Designing a minibinder against a Bacteroidota AAA family ATPase

The target is an AAA family ATPase from Bacteroidota, or possibly one domain of it.

Target sequence: MTQRIIFIGGIHGVGKGTLSEKICATTGLIPLSASDLIKWHEVSPDGKNKKVDNILSTQERLLKGLKHTVHEDNAYLLDGHFCLLNKSNQPEKVPIETFVGIDPNIISVIVDDIAAIINRLKLRDGKEYDLNTLNEMQKLEVEYAKEISVQLNIPLIIIKNSDPKELIQLIIKRTAQ

Starting binder sequence: SEYDFDDYPPELVRDFFSRLMAVMHLLKKGDSGEIQAEIRRYLGEMEELARDYPQLREYLEAFRKLYGV

All structures and binding effects described here are computed predictions, and none has been measured.

The first candidate is K29E, and the predicted bottom line is much poorer binding than the starting design, our initial reference. K29, in the binder's first helix, only grazes the target's E21. Glutamate would put one acid beside another, and that repulsion may be why the model can no longer place the binder with confidence.

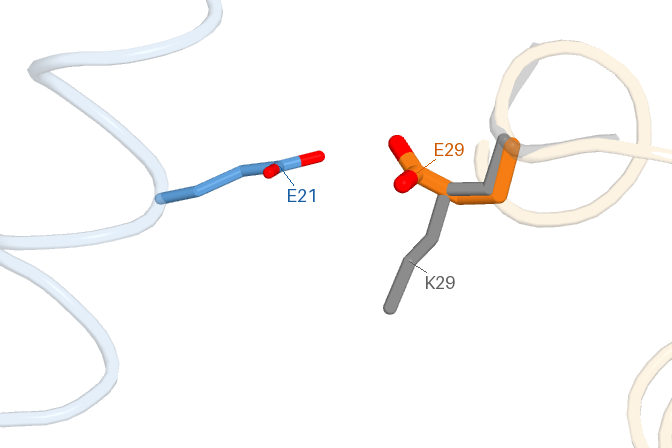
Binder replacement K29E near the target's E21, with the old side chain in gray, the new one in orange and target residues in blue. Throughout, dashed lines are the polar contacts of just the one model drawn; only those that persist from model to model count as bonds in the text.

In the M24I/F63Y variant, the binder's predicted hold on the target is far weaker. M24, in the first helix, lies against the target's D36 and K39, while F63, in the third, just brushes the target's V43. No reliable pose emerges. Branched isoleucine may lack methionine's reach, but the added tyrosine hydroxyl could also be responsible.

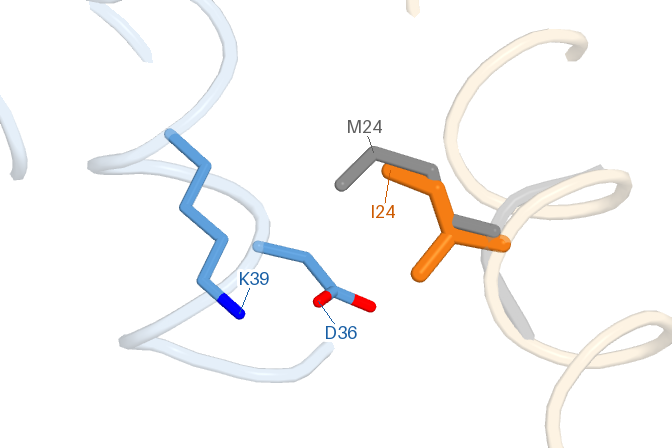
Binder replacement M24I with the target's D36 and K39.

With F17I/S18F installed, the design is expected to be a markedly inferior binder. In the first helix, F17 rests against the target's W40 and H68, and S18 hydrogen-bonds to the backbone of the target's T69. The pair removes an aromatic ring from one site and puts a bulky ring in place of a small hydrogen-bonding group at the other. Either could explain why the docking becomes uncertain.

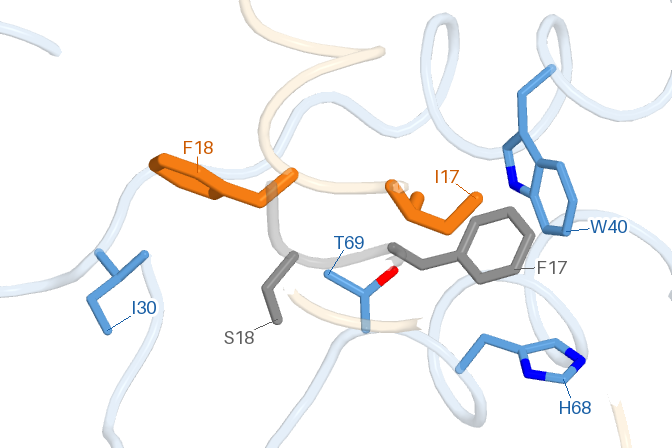
Binder replacements F17I/S18F among the target's I30, W40, H68 and T69.

The computed effect of R14Y on binding, judged against the reference, is a large reduction. R14 extends from the first helix along the target's H68 and T69. A stiff, neutral tyrosine probably cannot follow that surface as flexible arginine does, and the variant has no dependable pose.

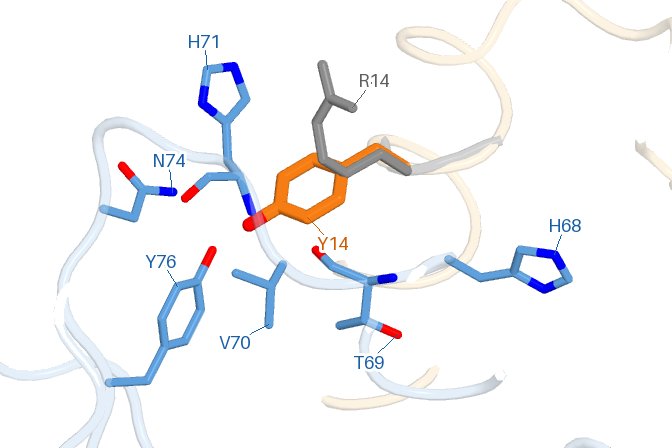
Binder replacement R14Y beside the target's H68, T69, V70 and H71.

For L27R/L66K, the prediction comes down to improved binding. Position 27, in the first helix, makes no lasting target contact as either residue. In the third helix, L66 only skims the target's V43, G47 and N49, whereas K66 settles against its E42, a plausible partner for a positive side chain. The binder's D15 also gains a hydrogen bond to the target's H71. Neither replacement can be credited alone, and both go into the new reference.

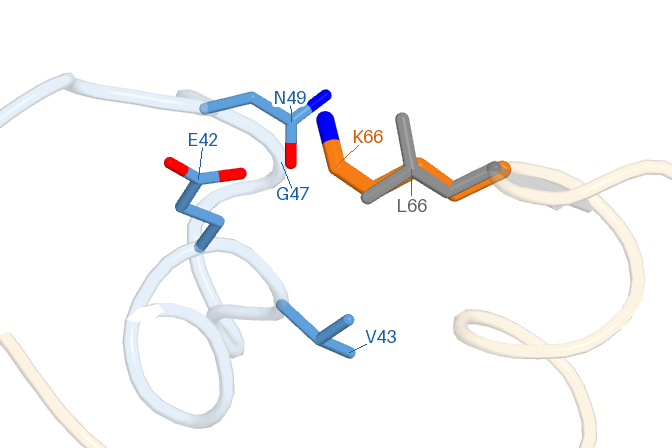
Binder replacement L66K with the target's E42, V43, G47 and N49.

In the Y3S/Y59A variant, the modelled hold on the target is essentially unchanged. Y3, in the binder's N-terminal loop, covers the target's V43, S44 and P45, while serine hydrogen-bonds to its H68 instead. Y59, in the third helix, contacts the target's V43 and bonds to the W40 backbone, while alanine only grazes P45. The binder's M24 loses the target's K39, but new contacts from binder F5 to target W40 and binder E58 to target P45 may compensate. The reference keeps both tyrosines.

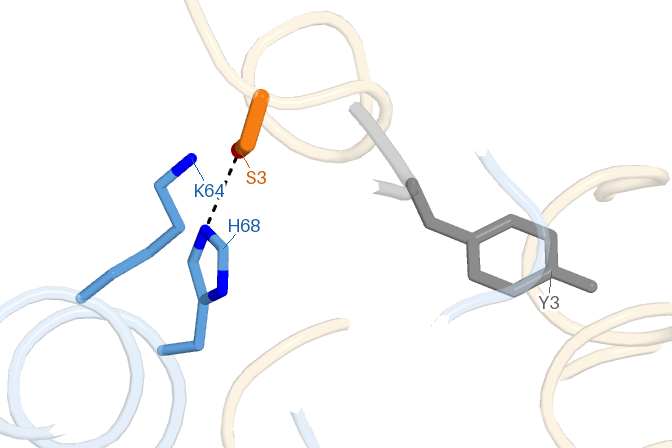
Binder replacement Y3S with the target's K64 and H68.

With K29L installed, the design is predicted to be a superior binder. Where lysine brushed the target's E21, leucine sits against its G17, and the pose shifts. The binder's Y3 leaves the target's V43 and S44, and binder V13 leaves target H68. Meanwhile binder F5 reaches target P45, and binder E11 reaches target H71, close to the like-charged D73. Both glutamate and leucine remove the positive charge at position 29, so the difference seems to be that this spot suits a nonpolar side chain better than an acid. K29L is carried forward.

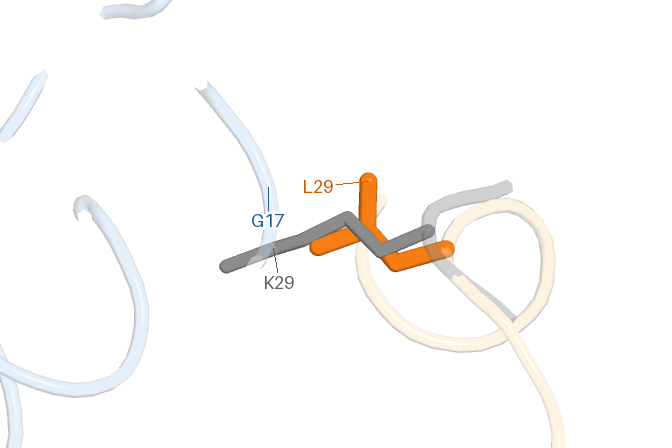
Binder replacement K29L beside the target's G17.

Against this reference, the predicted effect of Y42M/Y67H is a steep reduction in binding. Y42, in the second helix, leans on the target's P31, and Y67, in the third, lightly meets its E42 and V43. Both large rings are lost together and the pose becomes unreliable, so the cost cannot be assigned to either one.

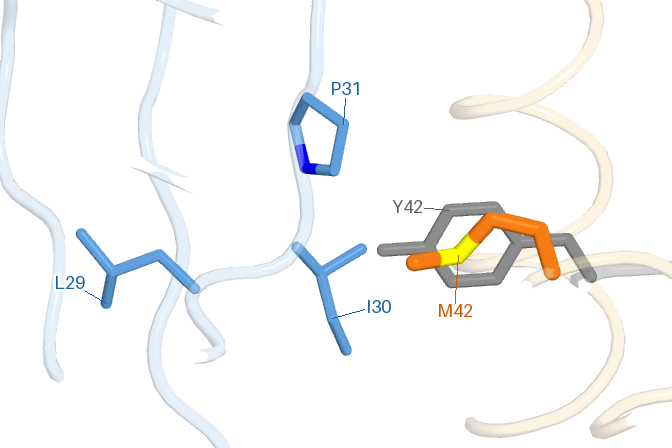
Binder replacement Y42M near the target's L29, I30 and P31.

The computed bottom line on R19I is much poorer binding. R19, in the first helix, has only a glancing contact with the target's I30, yet with isoleucine the model finds no convincing placement. So slight a contact does not explain a loss this large.

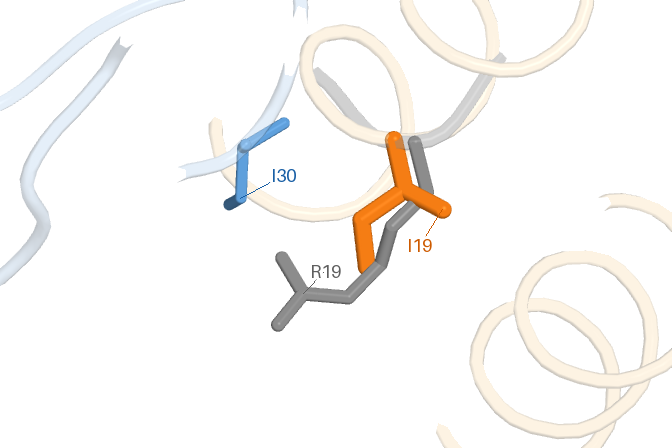
Binder replacement R19I beside the target's I30.

In the A22R/H25Y variant, the binder's hold is predicted to be far weaker. Both first-helix residues sit against the target's P31, and H25 also contacts its L32, S33 and D79 and makes a backbone hydrogen bond with its D36. Both replacements add bulk to this closely fitted patch, so crowding is a reasonable reading of the uncertain pose.

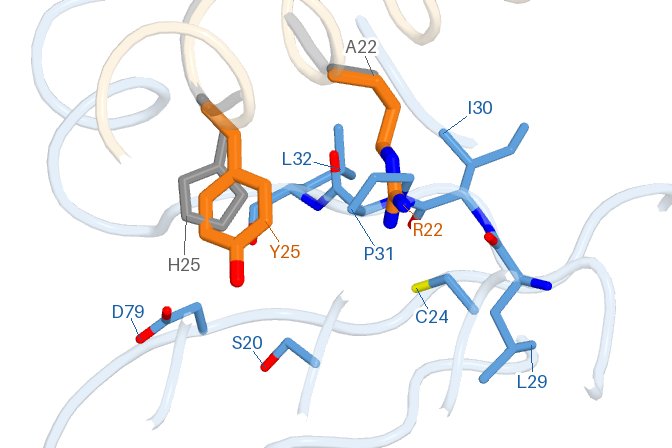
Binder replacements A22R/H25Y around the target's I30, P31, L32 and D79.

With L26E installed, we expect a greatly inferior binder. L26, in the first helix, gives the target's P31 a nonpolar partner. A carboxylate is poorly suited to a proline ring and would be costly to shield from water, which may be why no trustworthy pose remains.

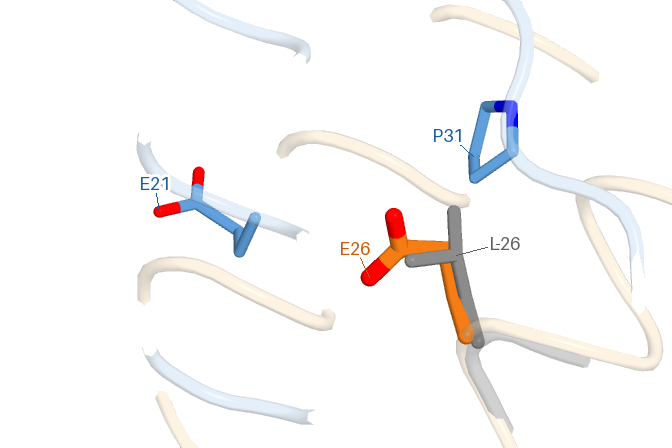
Binder replacement L26E with the target's E21 and P31.

The modelled effect of D15N/Y42K on binding is an improvement over the reference. D15, in the first helix, hydrogen-bonds to the target's H71 and N74. Asparagine keeps only the N74 bond, but removes a negative charge near the target's D73. K42 gives up the tyrosine's contact with the target's P31, and binder Y3 no longer lies against that target's P45, although their backbones are bonded. The binder's S18 trades its packing against the target's T69 for a hydrogen bond to that residue's backbone, and also bonds to and rests on the target's Y76. Those bonds and the charge relief may outweigh the losses, though neither replacement is isolated. Both are kept, so a ring at position 42 appears dispensable.

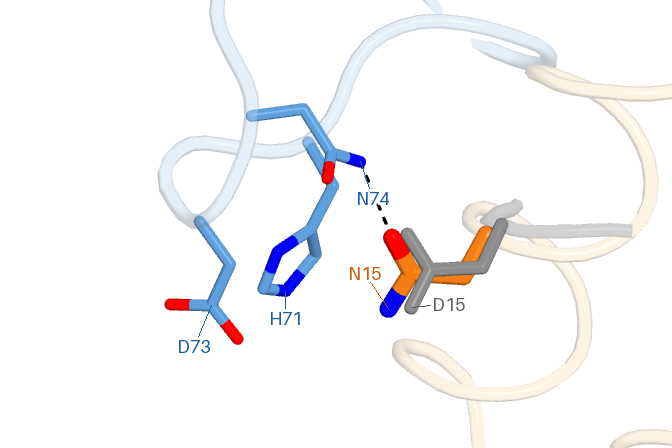
Binder replacement D15N with the target's H71, D73 and N74.

For S1N/E2F, the predicted upshot is much poorer binding. At the binder's N-terminus, S1 skims the target's P45 and G47, and asparagine skims only P45. E2 lies against the target's G47, and phenylalanine spreads across its D46, G47 and K48. The broader contact does not explain the loss, though an aromatic ring may be a poor match for this charged stretch.

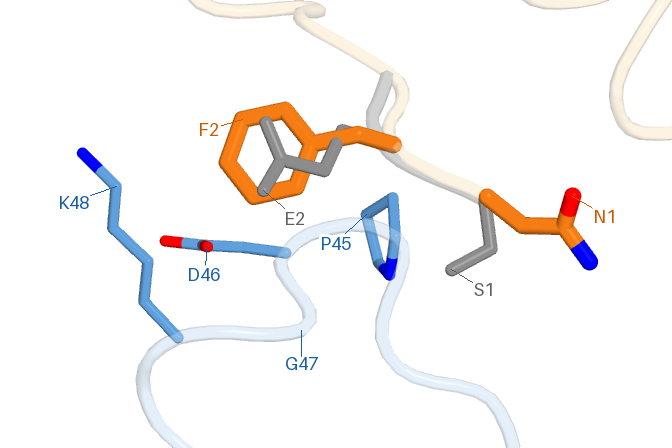
Binder replacements S1N/E2F along the target's P45, D46, G47 and K48.

In the E11P/H25F variant, the computed hold on the target is far weaker. Proline keeps E11's contact with the target's H71 and removes the charge near its D73, but may distort the first helix. F25 retains the target's P31, S33 and D79 and adds G17, while losing L32 and the backbone bond with D36. The binder's L29 and K66 gain contacts with the target's E21 and E42, respectively, but binder F5 and F17 leave target P45, and binder L20 leaves target V43. Either replacement could have unseated the helix.

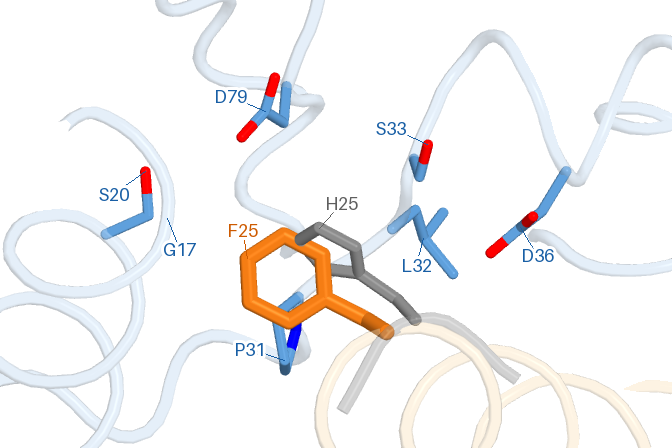
Binder replacement H25F among the target's G17, P31, L32, S33, D36 and D79.

With Y3D installed, the design is predicted to be an inferior binder. Y3 makes a backbone-to-backbone hydrogen bond with the target's P45, whereas aspartate holds no persistent contact. The binder's F5 and F17 also lose P45, and its R14 loses the target's H68, despite new contacts from binder A62 and K66. Serine was tolerated here alongside Y59A in an earlier background, so the trouble may be the acid unsettling the loop more than the missing ring.

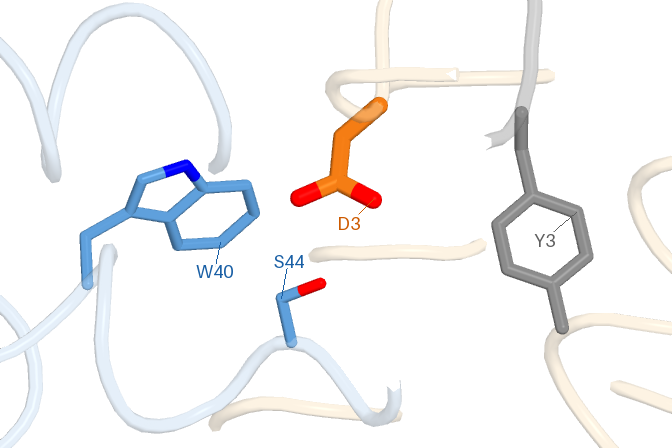
Binder replacement Y3D with the target's W40 and S44.

Judged against the reference, the expected effect of E11R is improved binding. E11 rests on the target's H71 with its charge uncomfortably close to D73. Arginine keeps H71 and forms a salt bridge with D73, so the likely reason is repulsion turned into attraction. Nearby, the binder's N15 gains a hydrogen bond to the target's D73 and its R19 gains one to N74, while binder Y3 again lies against target P45. E11R joins the reference.

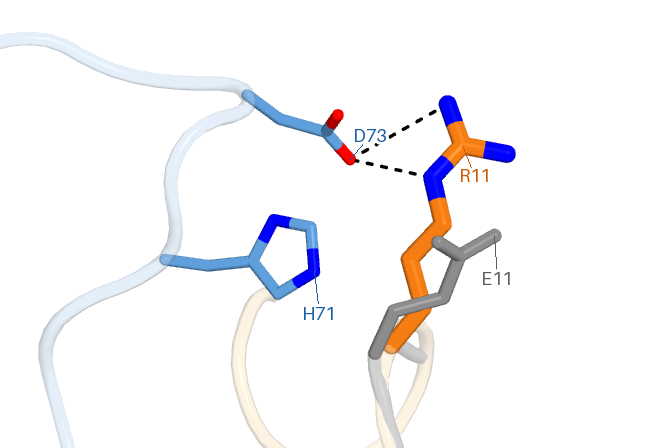
Binder replacement E11R with the target's H71 and D73.

The bottom line on M21L/M24I is a prediction of much poorer binding. In the first helix, M21 spans the target's D36, L37, W40 and T69, and leucine reaches only L37 and T69. M24 contacts the target's D36 and V43, and isoleucine keeps only V43. Hydrogen bonds from binder Y3, N15 and S18 to target P45, D73 and T69, respectively, disappear too. The shorter, branched side chains seem unable to fill the space the methionines occupy. M24I appears in both failing pairs that alter position 24, but is never tested alone.

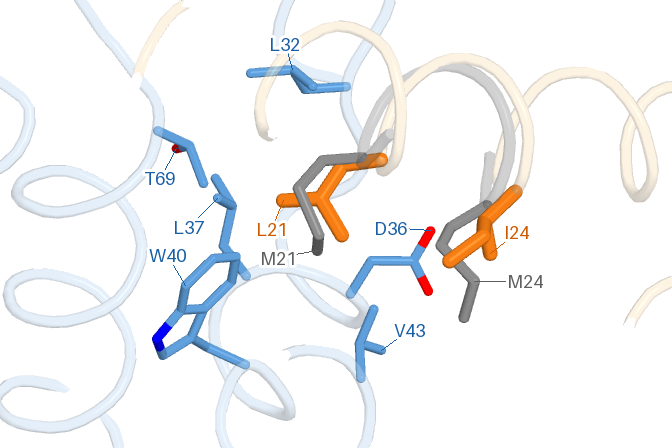
Binder replacements M21L/M24I among the target's L32, D36, L37, W40, V43 and T69.

The best design overall carries E11R/D15N/L27R/K29L/Y42K/L66K. It is predicted to bind far better than the starting design, and its interface is modelled with confidence.

Final binder sequence: SEYDFDDYPPRLVRNFFSRLMAVMHLRKLGDSGEIQAEIRRKLGEMEELARDYPQLREYLEAFRKKYGV

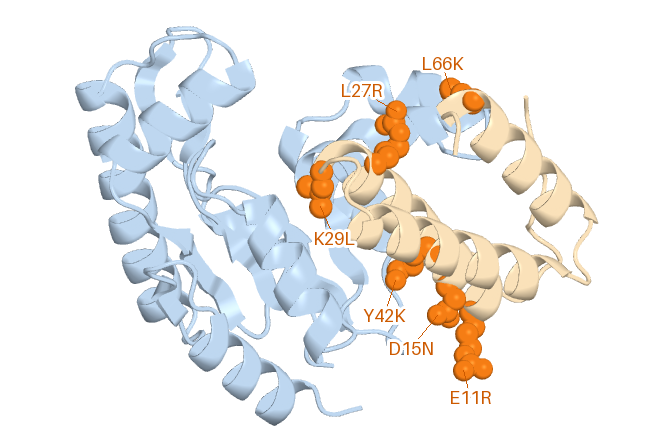
The final complex, with the target in pale blue, the binder in pale orange and side chains that differ from the start as orange spheres.

The predictions favor a binder whose first helix carries most of the interface. At its center, they favor long, flexible methionines at binder positions 21 and 24 against the target's D36, L37, W40 and V43, with aromatic F17 on the target's W40 and P45. Around the target's P31, they favor small A22, histidine at 25 and nonpolar L26, with binder K28 nearby forming a salt bridge to target D36. Much of this rests on paired replacements, so individual requirements are less certain.

Toward the target's K67 to Y76 stretch, the preference is for positive or neutral hydrogen-bonding side chains on the binder: R11 against the target's D73, R14 against its K67 and V70 backbone, N15 and R19 at its N74, and small S18 at its T69 and Y76. The binder's Y3, F5, Y59 and Y67 cover the target's V43 and P45, although Y3 and Y59 can be exchanged together at little predicted cost. Leucine is favored at binder position 29, even though its G17 contact does not persist in the final model.

The predictions argue against acids at binder positions 3, 11, 26 and 29 and against tyrosine at 14 or isoleucine at 19. More tentatively, they discourage extra bulk at 18, 22 and 25 and shorter, branched substitutes for the central methionines.